Scientist: How does a small protein cover oily side chains and pair with an exposed strand while accommodating the charges around them? That is the problem posed by an HTH_3 family transcriptional regulator from Flavobacteriaceae.

The target sequence is: MGKFDKSSDVATDMIFKFIKDRMKEKQITQFELAEMIGINESTLIRNFKKETAMPLATYLKICGALELRPYLIPAEADKNYMQRMFFN

The starting minibinder is: DLIMKARANGYSVRVRRDGDTLDARVAEVTLALPADTEVELIPTPSNYVRLRVRRGDEVRDLYVLPIVLGGKPAAVVFVRDVPPQ

Predicted structure:
Amino acid sequence: MGKFDKSSDVATDMIFKFIKDRMKEKQITQFELAEMIGINESTLIRNFKKETAMPLATYLKICGALELRPYLIPAEADKNYMQRMFFN
Amino acid sequence: DLIMKARANGYSVRVRRDGDTLDARVAEVTLALPADTEVELIPTPSNYVRLRVRRGDEVRDLYVLPIVLGGKPAAVVFVRDVPPQ
């Protein structure tokens, strides 16, 4: 078992829960989301249940559809970096 | 199980999450924000932290999901632009 397997699995659950909460906030159903990003609803459902791995492209399309900008923040990031990331 | 602190003057946001499956621990992440950033905590019903951050006329919501990766604290951050009032 890899060093990151359990923690990435838990982190995925947290990201999926947030996505579901954002869908409720925007009043977008799983069916509508699947239509917006161009996949079958059954495929999306299996991804959310982690029965199949969600492709990175699917994750990014979901973020776009929900008007979210996902950020990767380096551990060494300083306040100038954060300014460029979140503002302007 | 979420504890969040916001600090003025060179803002650090601490996010703490209780537990993981092997060890009940708090994942703590600090975000360094510019000193002139105003920060407001917006309550959420979930395990993430929503911060409304303002710098001048720019307003953003930051959704901070405290996670653990490989035994170390981390975070996933999603940003939403807040429309003008």

Colleague: It offers the target a strand of its own, flanked by hydrophobic and charged side chains. All structures and binding effects here are computed, not measured.

Scientist: What does V79I do, on the binder's pairing strand?

Colleague: Predicted affinity rises sharply, making this the baseline. Like valine, isoleucine forms a backbone hydrogen bond with target R69 and packs against target R69, Y71 and F86. Its extra carbon may fill that space better, though contacts also change elsewhere.

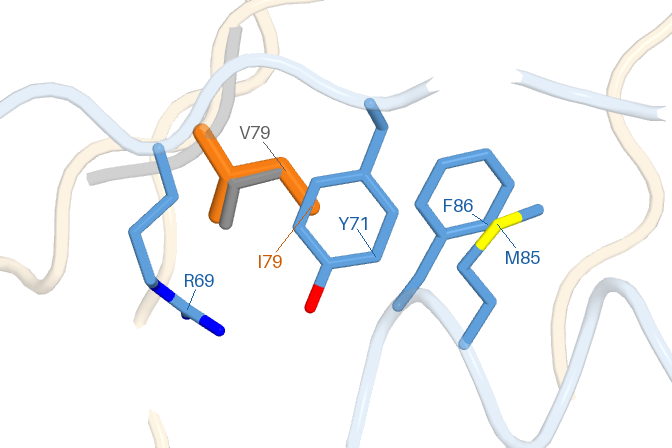
V79I beside target R69, Y71, M85 and F86, with the old side chain gray, the new one orange and target residues blue. Only one of the repeated predictions is pictured each time, with dashes for its possible hydrogen bonds; the description keeps to bonds found in a majority of the models.

Scientist: And E58H, on the neighboring strand?

Colleague: It scores far below the baseline. Glutamate rests against target F87, which histidine only grazes. Binder Y48 also loses its hydrogen bond to target D21, so the cost may not be local.

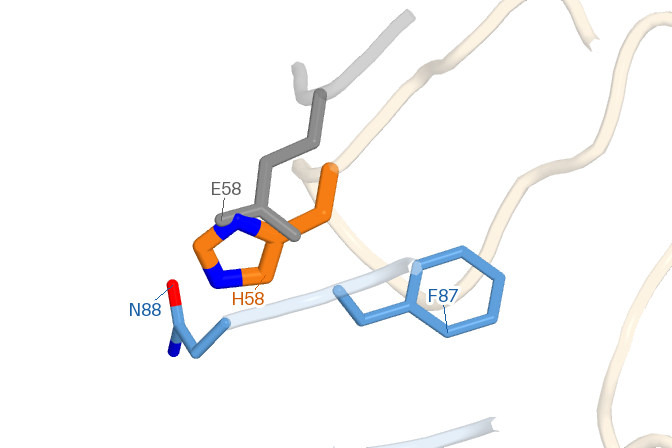
E58H with target F87 and N88.

Scientist: How does T21V/I79V fare?

Colleague: Predicted affinity is lower. Binder T21 hydrogen-bonds to target K79, whereas valine lacks the hydroxyl and finds no stable partner. Binder V79 retains isoleucine's partners. Either substitution could be responsible.

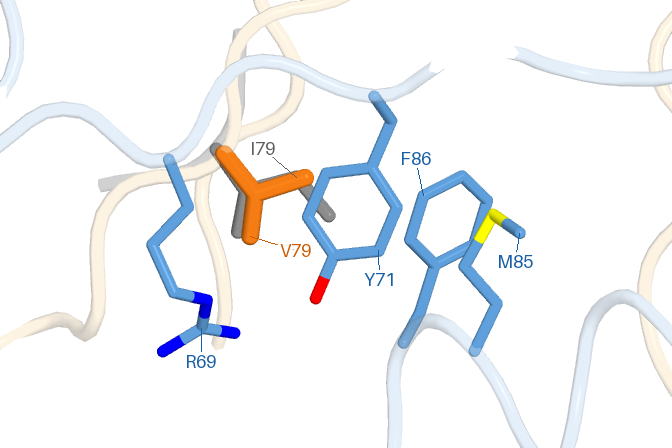
I79V with target R69, Y71, M85 and F86.

Scientist: What about P34V/F78Y?

Colleague: The pair is predicted to boost binding and becomes the baseline. Binder position 34 trades target Q83 and F87 for N88. At binder position 78, the ring stays against target F18, Y59, L68 and P70, leaves C63, and gains a hydrogen bond to Y59. This candidate cannot apportion the credit.

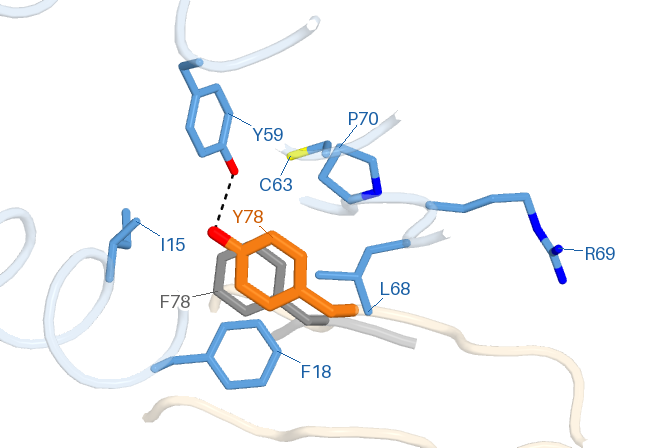
F78Y among target F18, Y59, C63, L68 and P70.

Scientist: What happens with R50M/I79K?

Colleague: Predicted affinity falls steeply, and the binder shifts. Methionine cannot keep arginine's salt bridge to target E25. Lysine reaches backbone atoms in the target's tail, but gives up packing on F86 and brings positive charge near target R69. Both changes plausibly hurt.

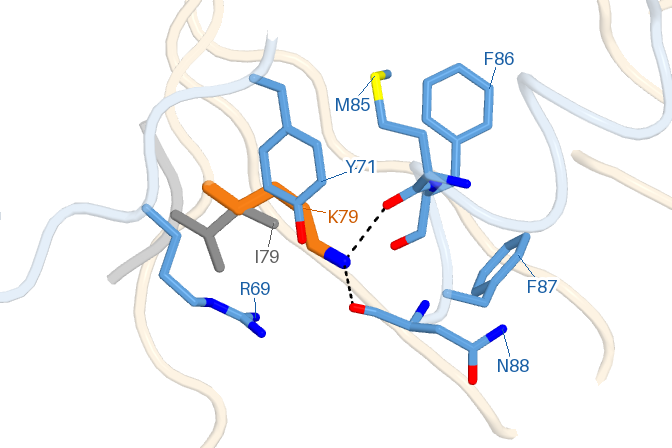
I79K with target R69, Y71 and M85 through N88.

Scientist: And L31I/I79V?

Colleague: It is predicted to be tolerated, scoring about level, so the baseline stands. Binder position 31 still touches target F86, and position 79 keeps its partners. Isoleucine's advantage over valine at 79 may therefore depend on its surroundings.

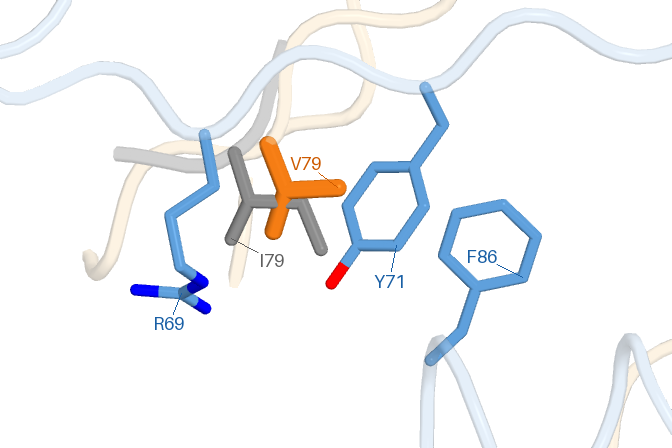
I79V with target R69, Y71 and F86.

Scientist: What does V76T do, on the pairing strand?

Colleague: It is predicted to be very damaging. Valine lightly brushes target I15, Y59, Y71 and L72; threonine brushes only I15, and the binder repositions. The shapes are similar, so a hydroxyl probably suits this oily setting poorly.

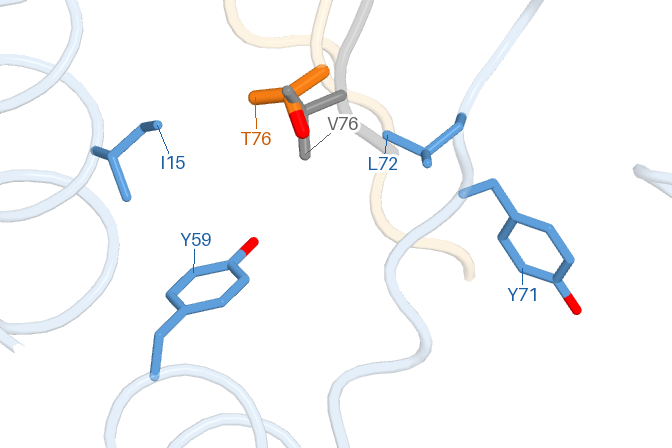
V76T near target I15, Y59, Y71 and L72.

Scientist: How about R60K/K72L?

Colleague: This candidate scores well below the baseline. Lysine at binder position 60 remains close to the like-charged target R69 and adds packing on target F87. Leucine at 72 loses lysine's contact with target A75. Their effects cannot be separated.

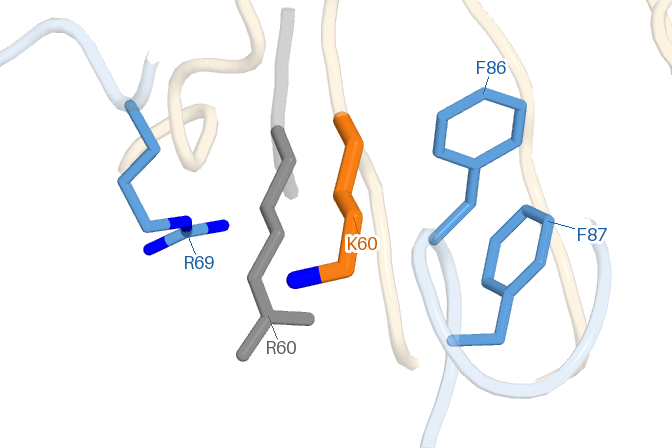
R60K with target R69, F86 and F87.

Scientist: What about T21D, on the binder's third strand?

Colleague: Predicted affinity is much lower. In this baseline threonine has no lasting target contact, and aspartate makes none either. The binder shifts, but local contacts do not explain why.

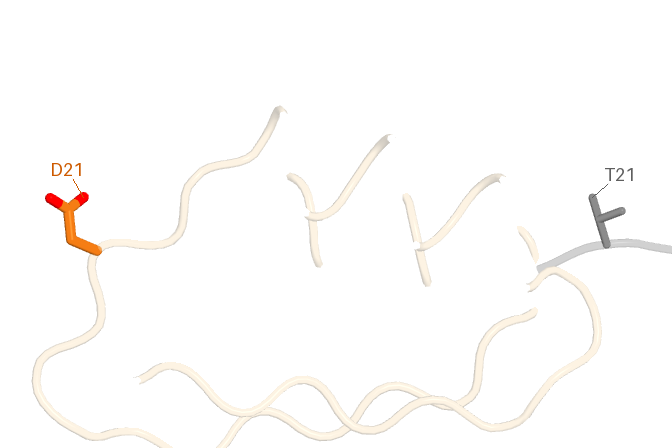
T21D, with the old binder overlaid on the new pose and no target residue close enough to draw.

Scientist: And R80Q, toward the end of the pairing strand?

Colleague: It is predicted to diminish binding greatly. Arginine lies against target R22 despite their shared charge, and glutamine keeps that packing while adding a hydrogen bond. That looks favorable, so the explanation may lie elsewhere: binder V29 loses target I73, and binder L33 loses target F87.

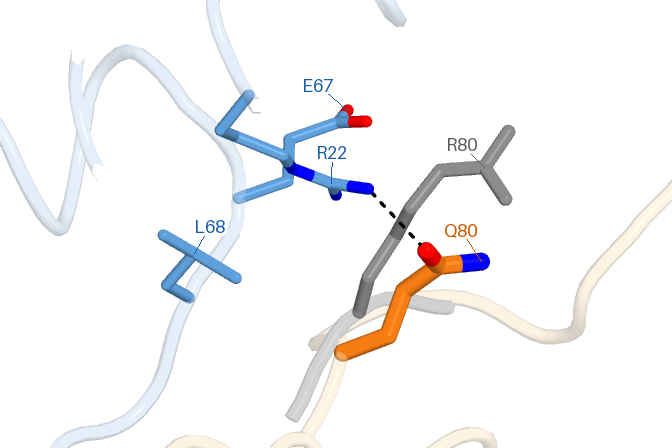
R80Q with target R22, E67 and L68.

Scientist: How does K72W/I79M fare?

Colleague: Predicted affinity falls a long way, and the pose changes. Tryptophan abandons target A75 and scarcely reaches target K3. Methionine keeps isoleucine's partners, though its flexible, unbranched chain may support a strand less well. Neither substitution is isolated.

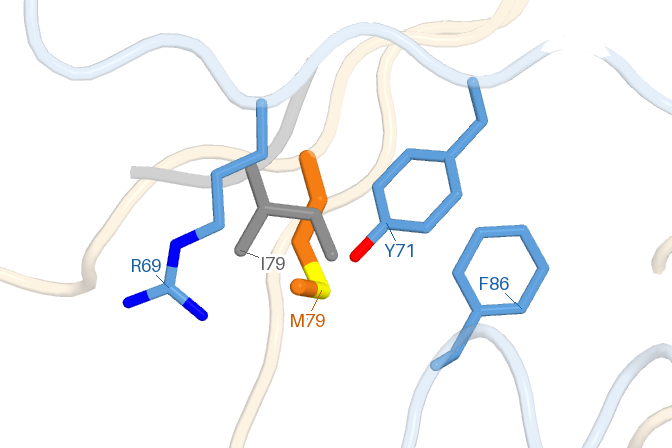
I79M with target R69, Y71 and F86.

Scientist: What does R60S do?

Colleague: It scores below the baseline. Serine removes the like charge near target R69 and hydrogen-bonds to the backbone of target F86, yet binder contacts with target I73, L72 and F87 lapse elsewhere. Arginine may help organize the binder's surface.

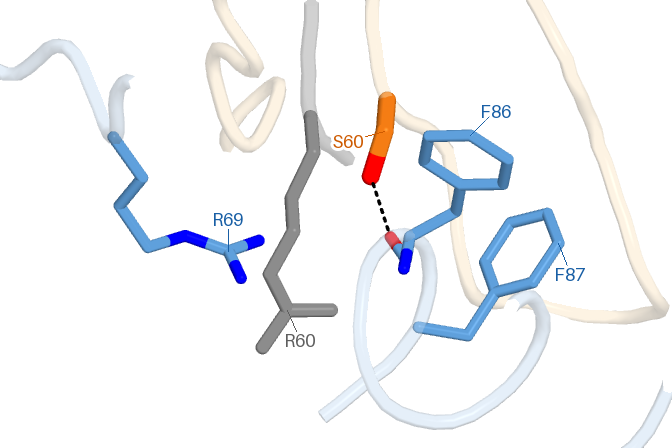
R60S with target R69, F86 and F87.

Scientist: And Y78F?

Colleague: Predicted affinity is far lower. Phenylalanine keeps the ring's packing and regains target C63, but loses the hydrogen bond to target Y59, and the binder moves. Only the hydroxyl differs, suggesting that it helps anchor the pose and contributed to the gain from P34V/F78Y.

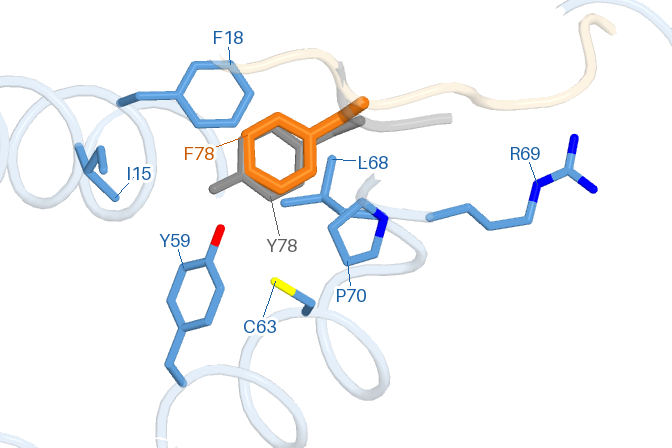
Y78F among target F18, Y59, C63, L68 and P70.

Scientist: What happens with I67V/V77N?

Colleague: The pair is predicted to be severely damaging, and no reliable complex emerges. In the baseline, binder I67 touches target A11, while binder V77 pairs with the backbone of target Y71 and packs on I73 and F86. Shortening one side chain and making the other polar could weaken both patches.

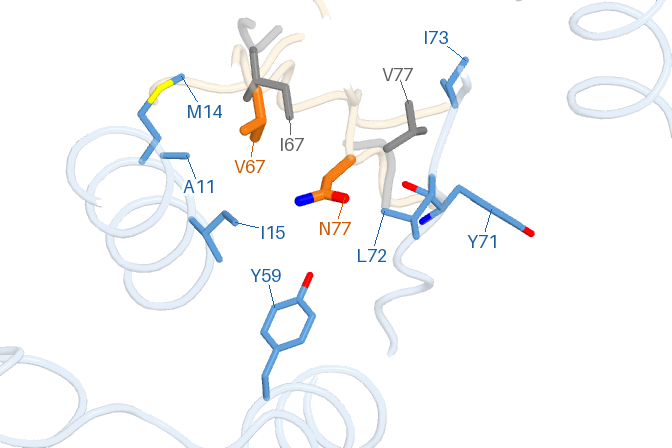
V77N and I67V with target A11, M14, I15, Y71 and I73.

Scientist: What about Y78P?

Colleague: Predicted affinity falls drastically, leaving the binder's placement uncertain. Proline lacks the aromatic ring and the hydroxyl that meet target F18 and Y59. It also has no backbone NH, which probably disrupts the strand.

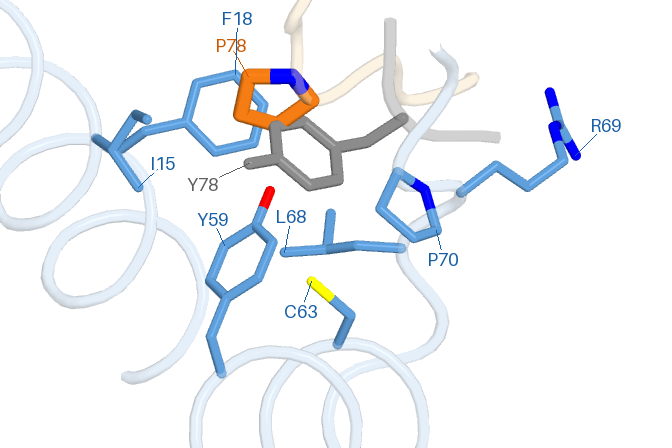
Y78P with target F18, Y59, L68 and P70.

Scientist: And R60E/I79V?

Colleague: It scores far below the baseline, with no dependable pose to inspect. Glutamate might be expected to attract target R69, but no benefit appears. Since I79V is tolerated alongside L31I, replacing binder R60 is the likelier cause.

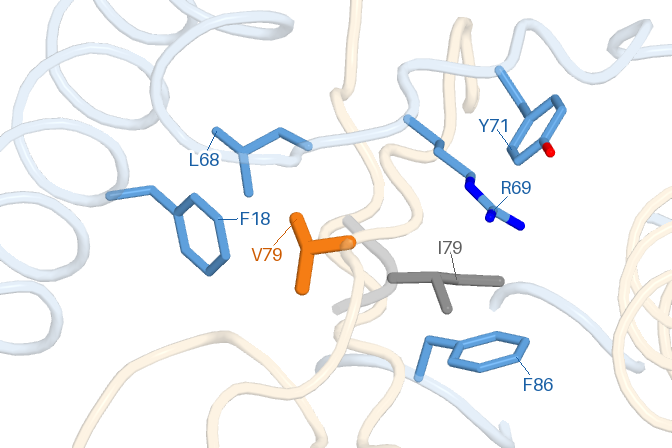
I79V with target F18, L68, R69, Y71 and F86.

Scientist: How does R50K/R60A fare?

Colleague: It is predicted to diminish binding substantially. Lysine preserves the salt bridge to target E25, and alanine exchanges the like charge near target R69 for packing on target F86 and F87. Still, the binder shifts. This fits a supporting role for binder R60, although R50K may contribute.

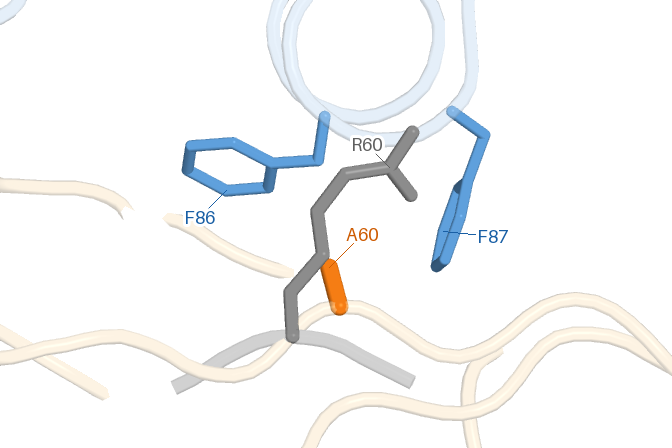
R60A near target F86 and F87, with the old binder overlaid on the new pose.

Scientist: What about L65I/Y78K?

Colleague: Predicted affinity is much lower, and the model cannot settle on a placement. Binder L65 normally covers target M14, I15 and F18, and isoleucine's branching may fit differently. Lysine replaces the ring of binder Y78 with a charged chain in a largely hydrophobic pocket, probably a poor match.

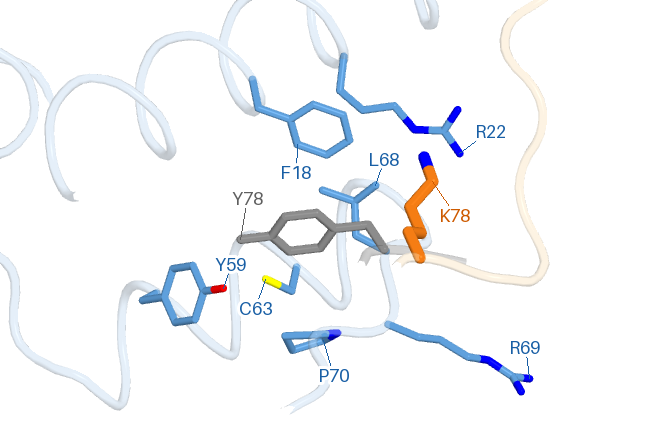
Y78K with target F18, R22, Y59, L68 and P70.

Scientist: Which design comes out best overall?

Colleague: The one carrying P34V/F78Y/V79I. Its predicted affinity is far higher than the starting design's, and its interface is modelled with confidence.

Its sequence is: DLIMKARANGYSVRVRRDGDTLDARVAEVTLALVADTEVELIPTPSNYVRLRVRRGDEVRDLYVLPIVLGGKPAAVVYIRDVPPQ

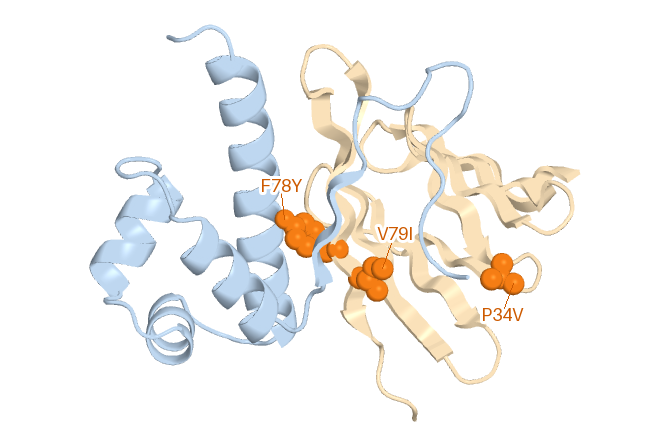
The final complex, with the target pale blue, the binder pale orange and side chains that differ from the start as orange spheres.

Scientist: So what does this target want from a binder?

Colleague: The predictions favor a strand that pairs with the backbone of target R69, Y71 and I73, with branched hydrophobic side chains at binder positions 76, 77 and 79. Tyrosine at binder position 78 supplies both a ring for the pocket beside target F18 and a hydrogen bond to target Y59. Binder L65 and I67 cover the target helix, while binder L31, L33 and V53 meet target F86 and F87.

Around that core, the favored design has binder Y48 hydrogen-bonding to target D21, and salt bridges from binder R50 to target E25 and from binder D81 to target R69. The predictions also favor keeping binder R60 and R80, despite their positive neighbors. They argue against polar replacements for the strand's hydrophobic residues, proline or charge at binder position 78, and aspartate at binder position 21.